Designing a minibinder for a YokE-like PH domain

An arginine on a loop, two positions from a leucine, is the landmark of this site on the YokE-like PH domain-containing protein of Lacticaseibacillus pantheris. Every structure and binding outcome here comes from computation, and none has been measured.

The target sequence is: MTNSATTNADQPIAASQGYNAETPVPPAMGNSMYRDLKEGRIKEYKKAIGLPTTIDNVIYGQIQHLASALVGPIATIATNKNVLVDFEDDGVFIFGLNVACNFNGKNVWAPGAKIEMSSGMLNDSLVVEANGERIKYTVSKRLLGIPWQKENAKAALAKFS

The starting binder, 81 residues long, is: GPTKDEIYEFLQDLGQVVVENVDPDDEDLDELENSDDDEDDDETAEQKLERMVKKMKKFAKKKGNYKLLRIIERKVSRFLS

Predicted complex (target, then binder):
Amino acid sequence: MTNSATTNADQPIAASQGYNAETPVPPAMGNSMYRDLKEGRIKEYKKAIGLPTTIDNVIYGQIQHLASALVGPIATIATNKNVLVDFEDDGVFIFGLNVACNFNGKNVWAPGAKIEMSSGMLNDSLVVEANGERIKYTVSKRLLGIPWQKENAKAALAKFS
Amino acid sequence: GPTKDEIYEFLQDLGQVVVENVDPDDEDLDELENSDDDEDDDETAEQKLERMVKKMKKFAKKKGNYKLLRIIERKVSRFLS
Repeated sequence: MTNSATTNADQPIAASQGYNAETPVPPAMGNSMYRDLKEGRIKEYKKAIGLPTTIDNVIYGQIQHLASALVGPIATIATNKNVLVDFEDDGVFIFGLNVACNFNGKNVWAPGAKIEMSSGMLNDSLVVEANGERIKYTVSKRLLGIPWQKENAKAALAKFS
Repeated sequence: GPTKDEIYEFLQDLGQVVVENVDPDDEDLDELENSDDDEDDDETAEQKLERMVKKMKKFAKKKGNYKLLRIIERKVSRFLS
């Protein structure tokens, strides 16, 4: 079971529990800023929930101001200012982050989500659309202290713009 | 004084302002980026604020980006007031 990838018919633990399910965060010491955005921690969390442990397909994002209330399946994650967005072959995983940008255990699986990205002068923009609902994120071109963001955001932009 | 969460939110927002005011491919940003990796596990949020603000100001001065330096100084002054 755990050797199956989410790019197949298998679903991660969070998806099997439904859209608003919370999942255990692997234990860690302290709550320092960006502790969980290090590559090793991301891989550990992805492994624990049954996702491939690739790192080149994640980006950090910040929710933009919402124009209207969300009430559907992605509404739970929309209350998170900070997210980690994981682009998988069959959908998008969105992981909630607290104010220190550490995993808060909330996540959403959006199978078959439509993804669009656009480049801006200062920041990039990401739109995730699932089940008739849209959520928009500001994607920083770099995140100080997190070296993978620059290359991963460029790759995502190239793929989804 | 500001809470731990307020400090982390401020530092994240300030870091974004720095990125927005420079070339994202600037190699000196790599030095600033790596200095966050030197964080002591015992560092308080207040200590991180002082350390990171000092490094951001040093970066702005090194680049001769006095607009950015002024923005950093004003935002820190307002945050601590």

At the start, the binder's first helix reaches from the target's Met33 and Val99 to the loop bearing Arg142 and Leu144. Its second helix lies along that loop, and its third touches target Met33. Each step makes changes to the best design so far and is compared with it.

1. What do Q12G and D13E in the first helix, with E39D in a loop, mean for target engagement? Probably much weaker engagement. Binder Gln12 hydrogen-bonds to target Tyr60 and Asn82, whereas glycine offers only a backbone bond to target Tyr34. Glu13 keeps the salt bridge to target Lys81, and position 39 stays peripheral. Nonpolar contacts with target Met33, Val99 and Leu144 also go, perhaps because glycine loosens the helix. The starting design stays.

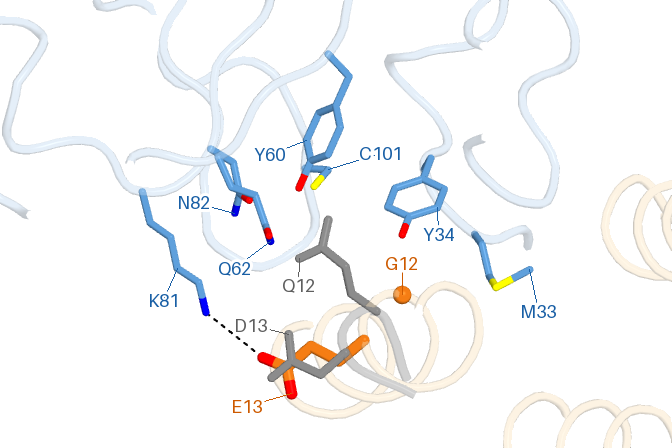
Q12G and D13E near target Tyr34, Tyr60, Lys81 and Asn82, with old side chains gray, new ones orange and target residues blue. Only one of the repeated predictions is pictured each time, with dashes for its possible hydrogen bonds; only those that persist from model to model count as bonds in the text.

2. Would L29V in the second helix, with E39D, hurt the binder's grip? No, predicted binding holds about steady. Valine rests against target Arg142 as leucine does, suggesting that a smaller nonpolar group suffices, and Asp39 only grazes the target. Neither change is kept.

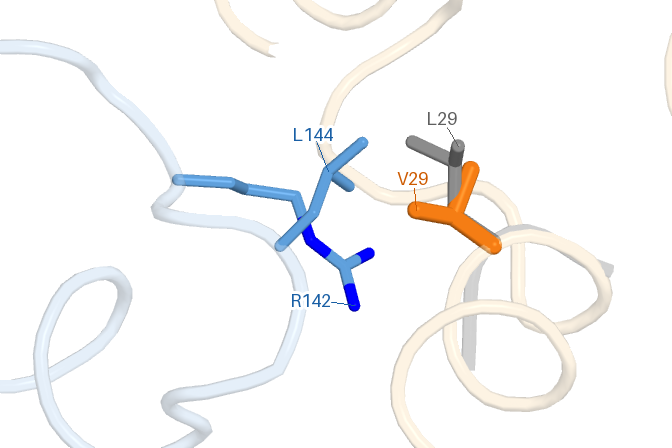
L29V beside target Arg142 and Leu144.

3. With Q12K and D30R, does the binder hold the target more tightly? Yes, it is predicted to. Lys12 trades glutamine's hydrogen bonds for contact with target Met33 and Cys101 and a bond to the backbone of target Val99, a good use of a long chain with a polar tip. In the second helix, Arg30 gives up a salt bridge to target Arg142 and sits near the like-charged target Lys150, so lysine seems the likelier benefit. Both changes carry forward.

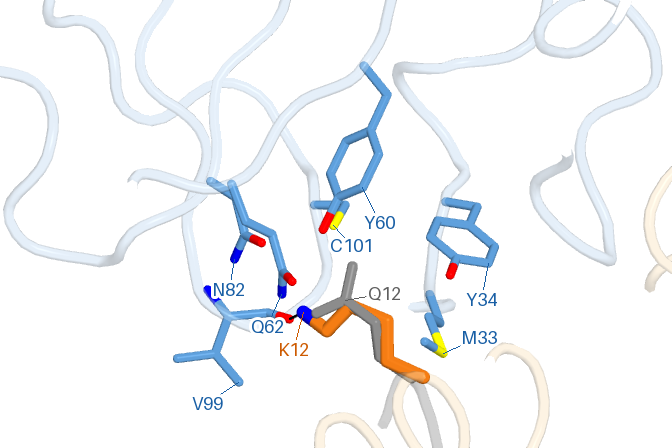
Q12K among target Met33, Tyr60, Asn82, Val99 and Cys101.

4. Do K4S and K12G, both in the first helix, make a tighter or a looser binder? Far looser, by prediction. Ser4 loses lysine's contact with target Asn31, and Gly12 swaps all the contacts of Lys12 for a backbone bond to target Tyr34. The binder shifts, and its Tyr8 leaves target Met33. The resemblance to step 1 suggests that position 12 needs a side chain. Both changes are dropped.

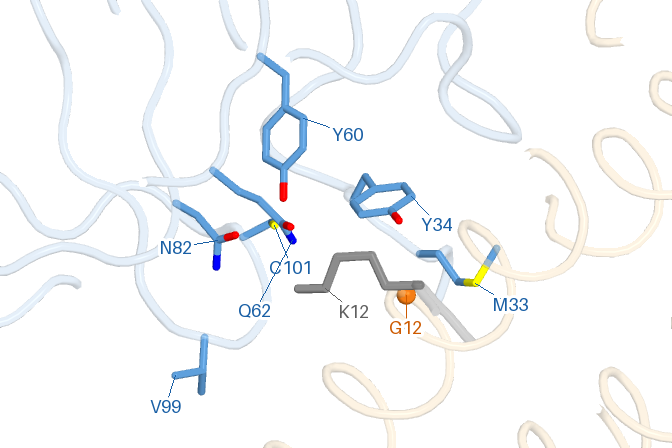
K12G near target Met33, Tyr34, Val99 and Cys101.

5. How do E9V, D36L and M56I, one in each helix, affect engagement? They probably weaken it. Leu36 reaches target Leu144 but gives up aspartate's contacts with target Lys38 and Gly145. Val9 has less contact with target Val99 than glutamate does, and Ile56 loses methionine's faint touch on target Leu144. The new nonpolar contact may not repay these losses, and the changes are discarded.

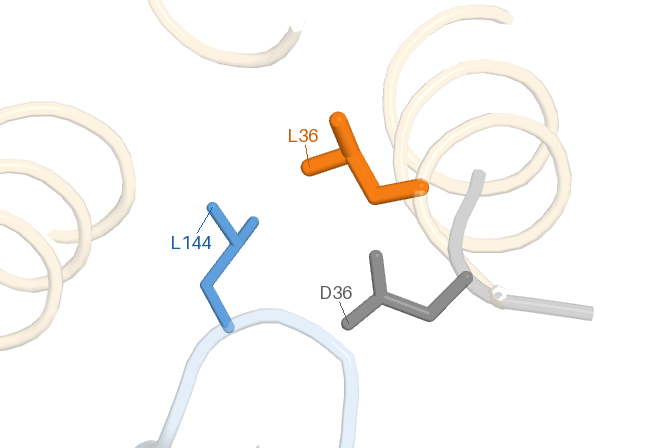
D36L beside target Leu144, with the old binder laid onto the new pose.

6. Would L29D with D36L, both in the second helix, hurt the grip? Yes, predicted binding weakens greatly. Leu36 again finds target Leu144, but Asp29 loses leucine's contact with target Arg142 and forms no lasting salt bridge instead. Binder Pro24 also loses its backbone bond to that arginine. Position 29 seems to need nonpolar surface more than opposite charge. Neither change stays.

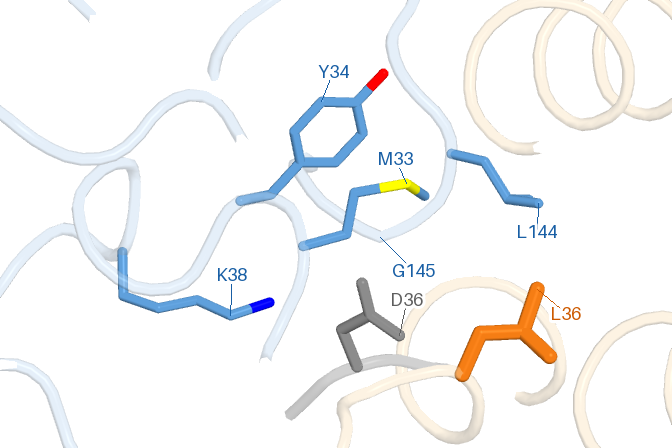
D36L among target Tyr34, Lys38, Leu144 and Gly145.

7. Do Y8H, K12R and Q16M, along one face of the first helix, tighten binding? No, the prediction is far weaker. Before the changes, Tyr8 lies against target Met33 and Ala100, Lys12 reaches target Cys101, and Gln16 hydrogen-bonds to target Asn123 and Ser140. Afterward the binder cannot be placed reliably, so contacts cannot say which change matters. All are set aside.

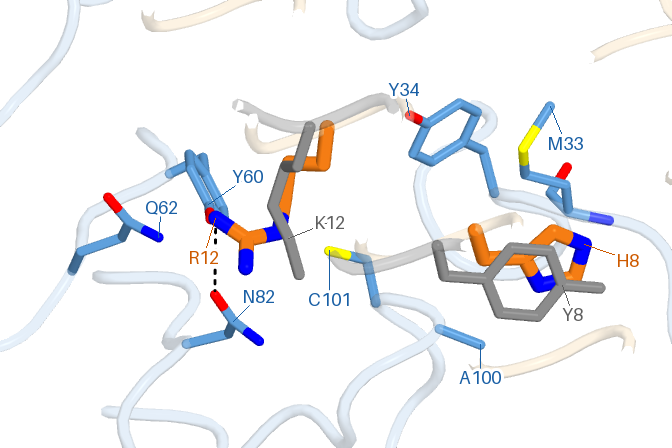
K12R and Y8H near target Met33, Tyr34, Ala100 and Cys101.

8. Is a variant with R30D, D36M and D37E in the second helix tighter or looser? Tighter, as modelled. Asp30 replaces a charge clash with the original salt bridge to target Arg142. Met36 gives up a backbone bond to target Lys38 but spreads across target Tyr34, Leu144 and Gly145, while the longer Glu37 forms a salt bridge with that lysine. Each suits its surroundings, so the credit cannot be divided. All three carry forward.

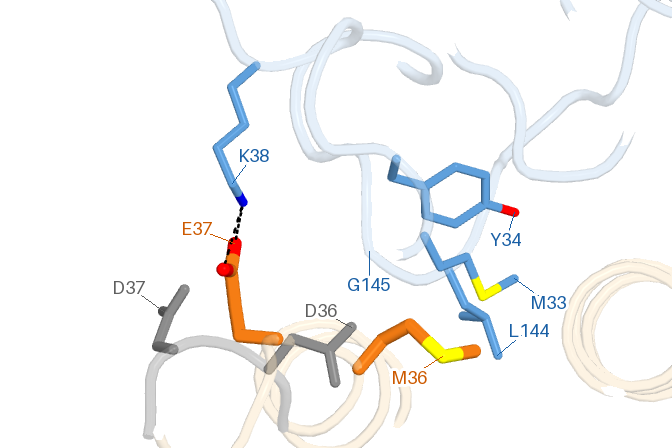
D36M and D37E near target Tyr34, Lys38, Leu144 and Gly145, with the old binder laid onto the new pose.

9. What follows for engagement from E20Q, in the first helix, and M36D? It probably weakens. Gln20 exchanges a hydrogen bond to target Asn123 for contact with target Leu122. Asp36 leaves target Tyr34 and Leu144, and merely takes over the salt bridge to target Lys38 from binder Glu37. Nonpolar contact thus appears to be lost for little return, and the best design so far stands.

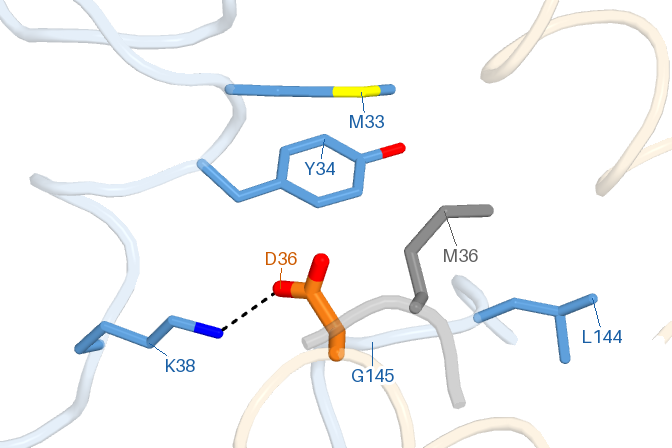
M36D among target Tyr34, Lys38, Leu144 and Gly145.

10. Would D25S, in the loop after the first helix, with E37G hurt the grip? Yes, by a large predicted margin. Asp25 pairs with target Lys150 and Lys154, and Glu37 with target Lys38. Serine and glycine lose these salt bridges, and glycine may also unsettle the second helix. Acidic side chains appear to suit this basic rim, so far as a joint change can tell. Both changes are dropped.

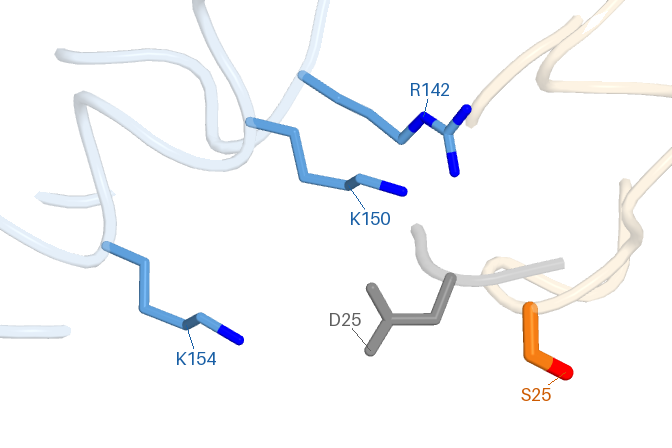
D25S near target Arg142, Lys150 and Lys154.

11. Do E33V in the second helix and K48Q in the third give tighter binding? Yes, the model says tighter. Val33 gives up glutamate's salt bridge to target Arg142, but fits against the target's largely nonpolar stretch from Leu144 to Pro147, adding Ile146 and keeping the backbone bond to Gly145. Gln48 lies against target Met33 and hydrogen-bonds to its backbone, where lysine only brushes it. Either could explain the gain, and both carry forward.

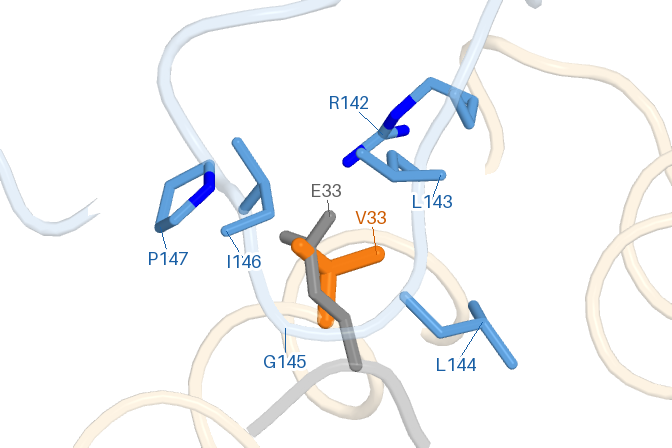
E33V against the target loop from Arg142 to Pro147.

12. Do D26W, in the loop after the first helix, and M56N make the binder tighter or looser? Much looser, in the prediction. Position 26 only skims target Arg142 with either side chain. In the third helix, Met56 rests on target Leu144, which the shorter, polar Asn56 hardly reaches. That may cost nonpolar contact or disturb the binder's fold, though the contacts alone do little to explain so large a drop. Neither is kept.

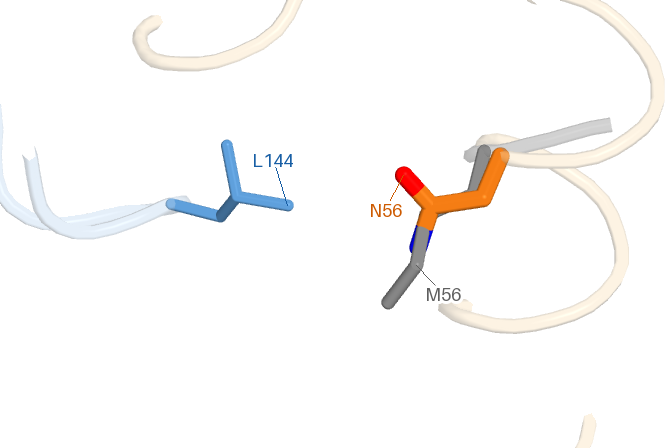
M56N beside target Leu144.

13. What is the consequence of D30W with E39D? Probably much weaker engagement. Asp30 now bridges target Arg142 and Lys150, which tryptophan cannot do, while Glu39 is marginal. The variant has no dependable modelled placement. Since E39D is tolerated in step 2, tryptophan is the likelier cause, and since the improved design of step 3 also lacks Asp30, bulk may matter beyond lost charge. Both are discarded.

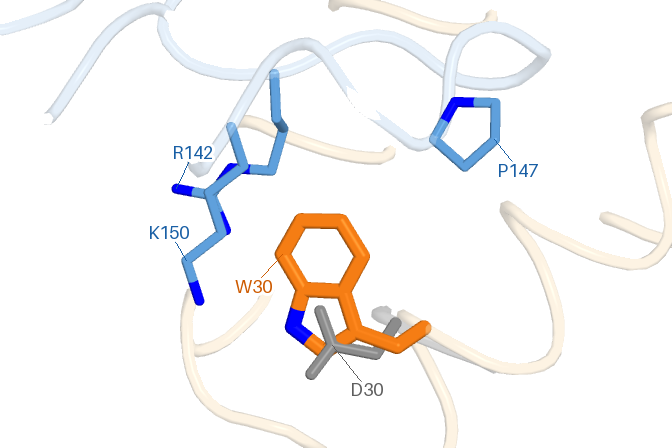
D30W near target Arg142, Pro147 and Lys150.

14. Would G15L in the first helix, with E43G in a loop, hurt the grip? Yes, predicted binding falls sharply. Leu15 adds contact with target Tyr34 and Leu144 where glycine scarcely touches, and position 43 remains at the fringe. Binder Gln48, however, no longer lies against target Met33. Leucine may crowd the interface, but the contacts leave the cause uncertain. The changes are not kept.

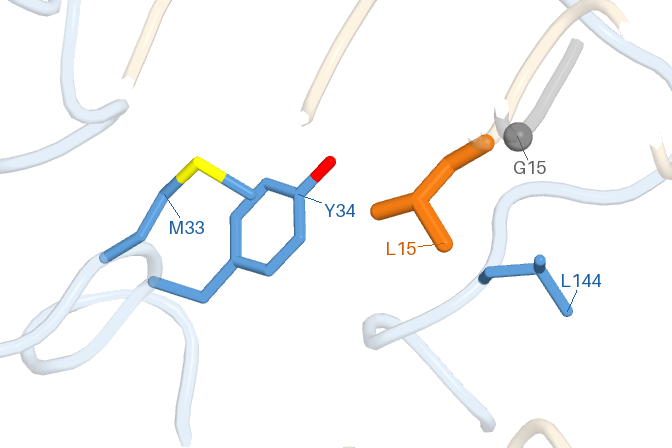
G15L among target Met33, Tyr34 and Leu144.

15. Do E9D and Q16Y in the first helix bind the target more tightly? No, less tightly, as computed. The shorter Asp9 loses glutamate's salt bridge to target Lys81 and most of its contact with target Val99. Tyr16 reaches target Gln62 and Leu143 but abandons glutamine's hydrogen bonds to target Asn123 and Ser140. Side-chain length plausibly matters at both positions, and the earlier residues stay.

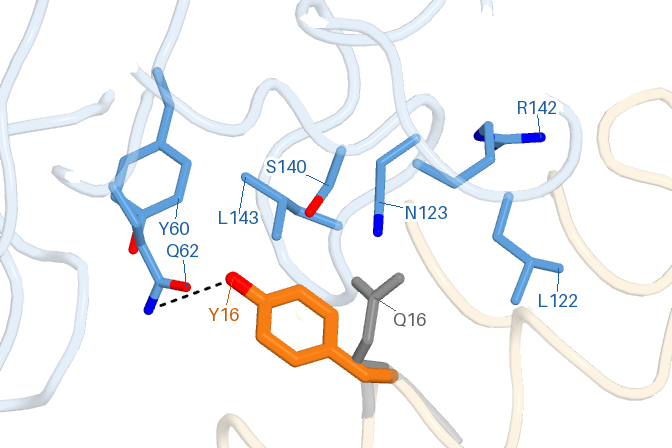
Q16Y among target Gln62, Asn123, Ser140 and Leu143.

16. With N34E in the second helix and D41H in the following loop, is the binder tighter or looser? Neither; predicted affinity is about the same. Glu34 makes fuller contact with target Pro147. His41 touches target Met29 but loses aspartate's backbone bonds to target Asn31 and Ser32, its contact with target Arg35 and its salt bridge to target Lys38. Those contacts may be dispensable, or the changes may offset each other. Neither is adopted.

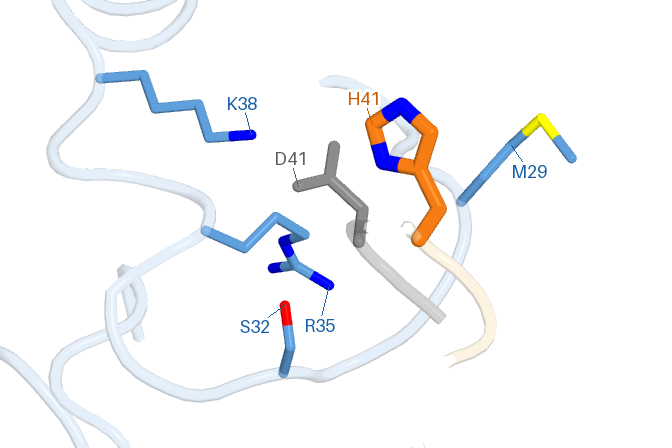
D41H near target Met29, Ser32, Arg35 and Lys38.

17. What do Y8F, D26E and V33N do to engagement? They probably weaken it greatly. Phe8 keeps tyrosine's nonpolar contacts but lacks the hydroxyl to bond with the backbone of target Asn31. Glu26 stays marginal. Asn33 hydrogen-bonds to the backbone of target Leu143 and Gly145, yet loses valine's contact with target Ile146 and Pro147, apparently a poor trade on this surface. All are dropped.

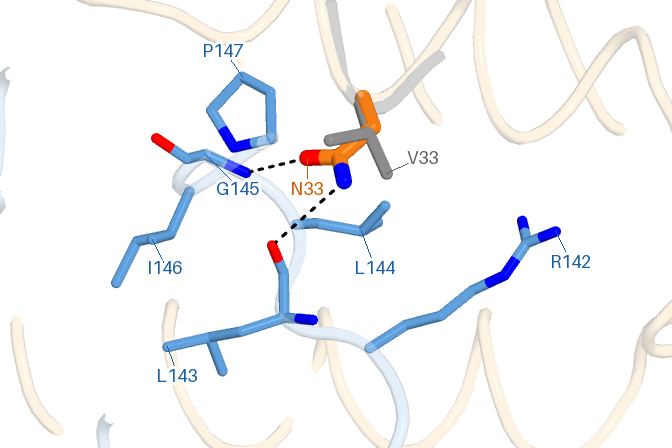
V33N against the target loop from Arg142 to Pro147.

18. Would L29E and E37H in the second helix hurt the grip? Yes, the predicted loss is large. Glu29, like Asp29 in step 6, fails to hold target Arg142, again suggesting a nonpolar role for this position. His37 touches target Gly145, whereas Glu37 in the best design so far rests on target Pro147. Binder Gln16 also loses its hydrogen bonds. Neither change is kept.

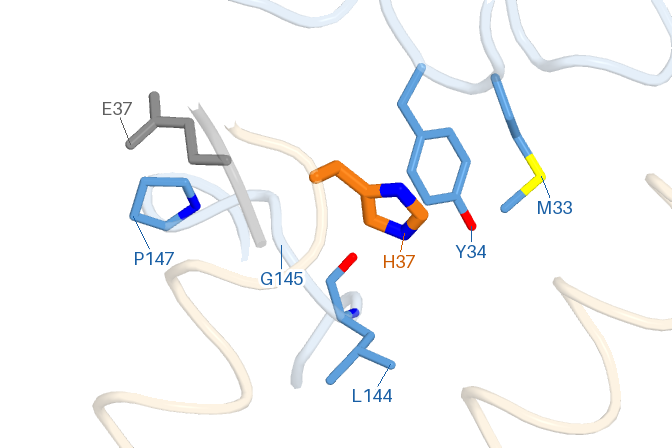
E37H near target Leu144, Gly145 and Pro147.

The best design overall comes from step 11. It differs from the start by Q12K, E33V, D36M, D37E and K48Q, and is predicted to bind far better, with a confidently modelled interface.

Its sequence is: GPTKDEIYEFLKDLGQVVVENVDPDDEDLDELVNSMEDEDDDETAEQQLERMVKKMKKFAKKKGNYKLLRIIERKVSRFLS

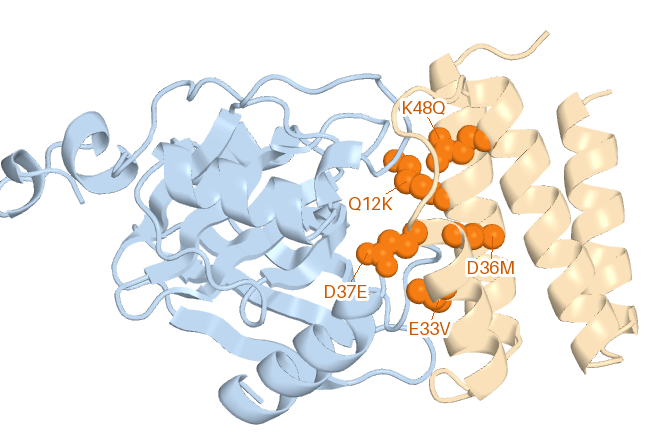
The final complex, with the target pale blue, the binder pale orange and side chains that differ from the start as orange spheres.

What does this target want? Because changes come in groups, preferences at single positions are inferences. The predictions favor nonpolar cover for the target's loop from Arg142 to Pro147: leucine or valine at binder position 29, valine at 33, and methionine at 36 and 56. Around target Met33 and Val99, they favor Tyr8, Lys12 and Gln48, which combine close contact with hydrogen bonds to the target's backbone. Binder Gln16 suits target Asn123 and Ser140, while binder Glu9, Asp25 and Asp30 complement target Lys81, Lys154, Arg142 and Lys150.

The predictions disfavor designs with glycine at binder position 12 or 37, an acid at 29, asparagine at 33 or 56, or bulky replacements at 15, 16 or 30. Leucine at 36 appears only in designs predicted to be weaker, so methionine is the better-supported way to reach target Leu144.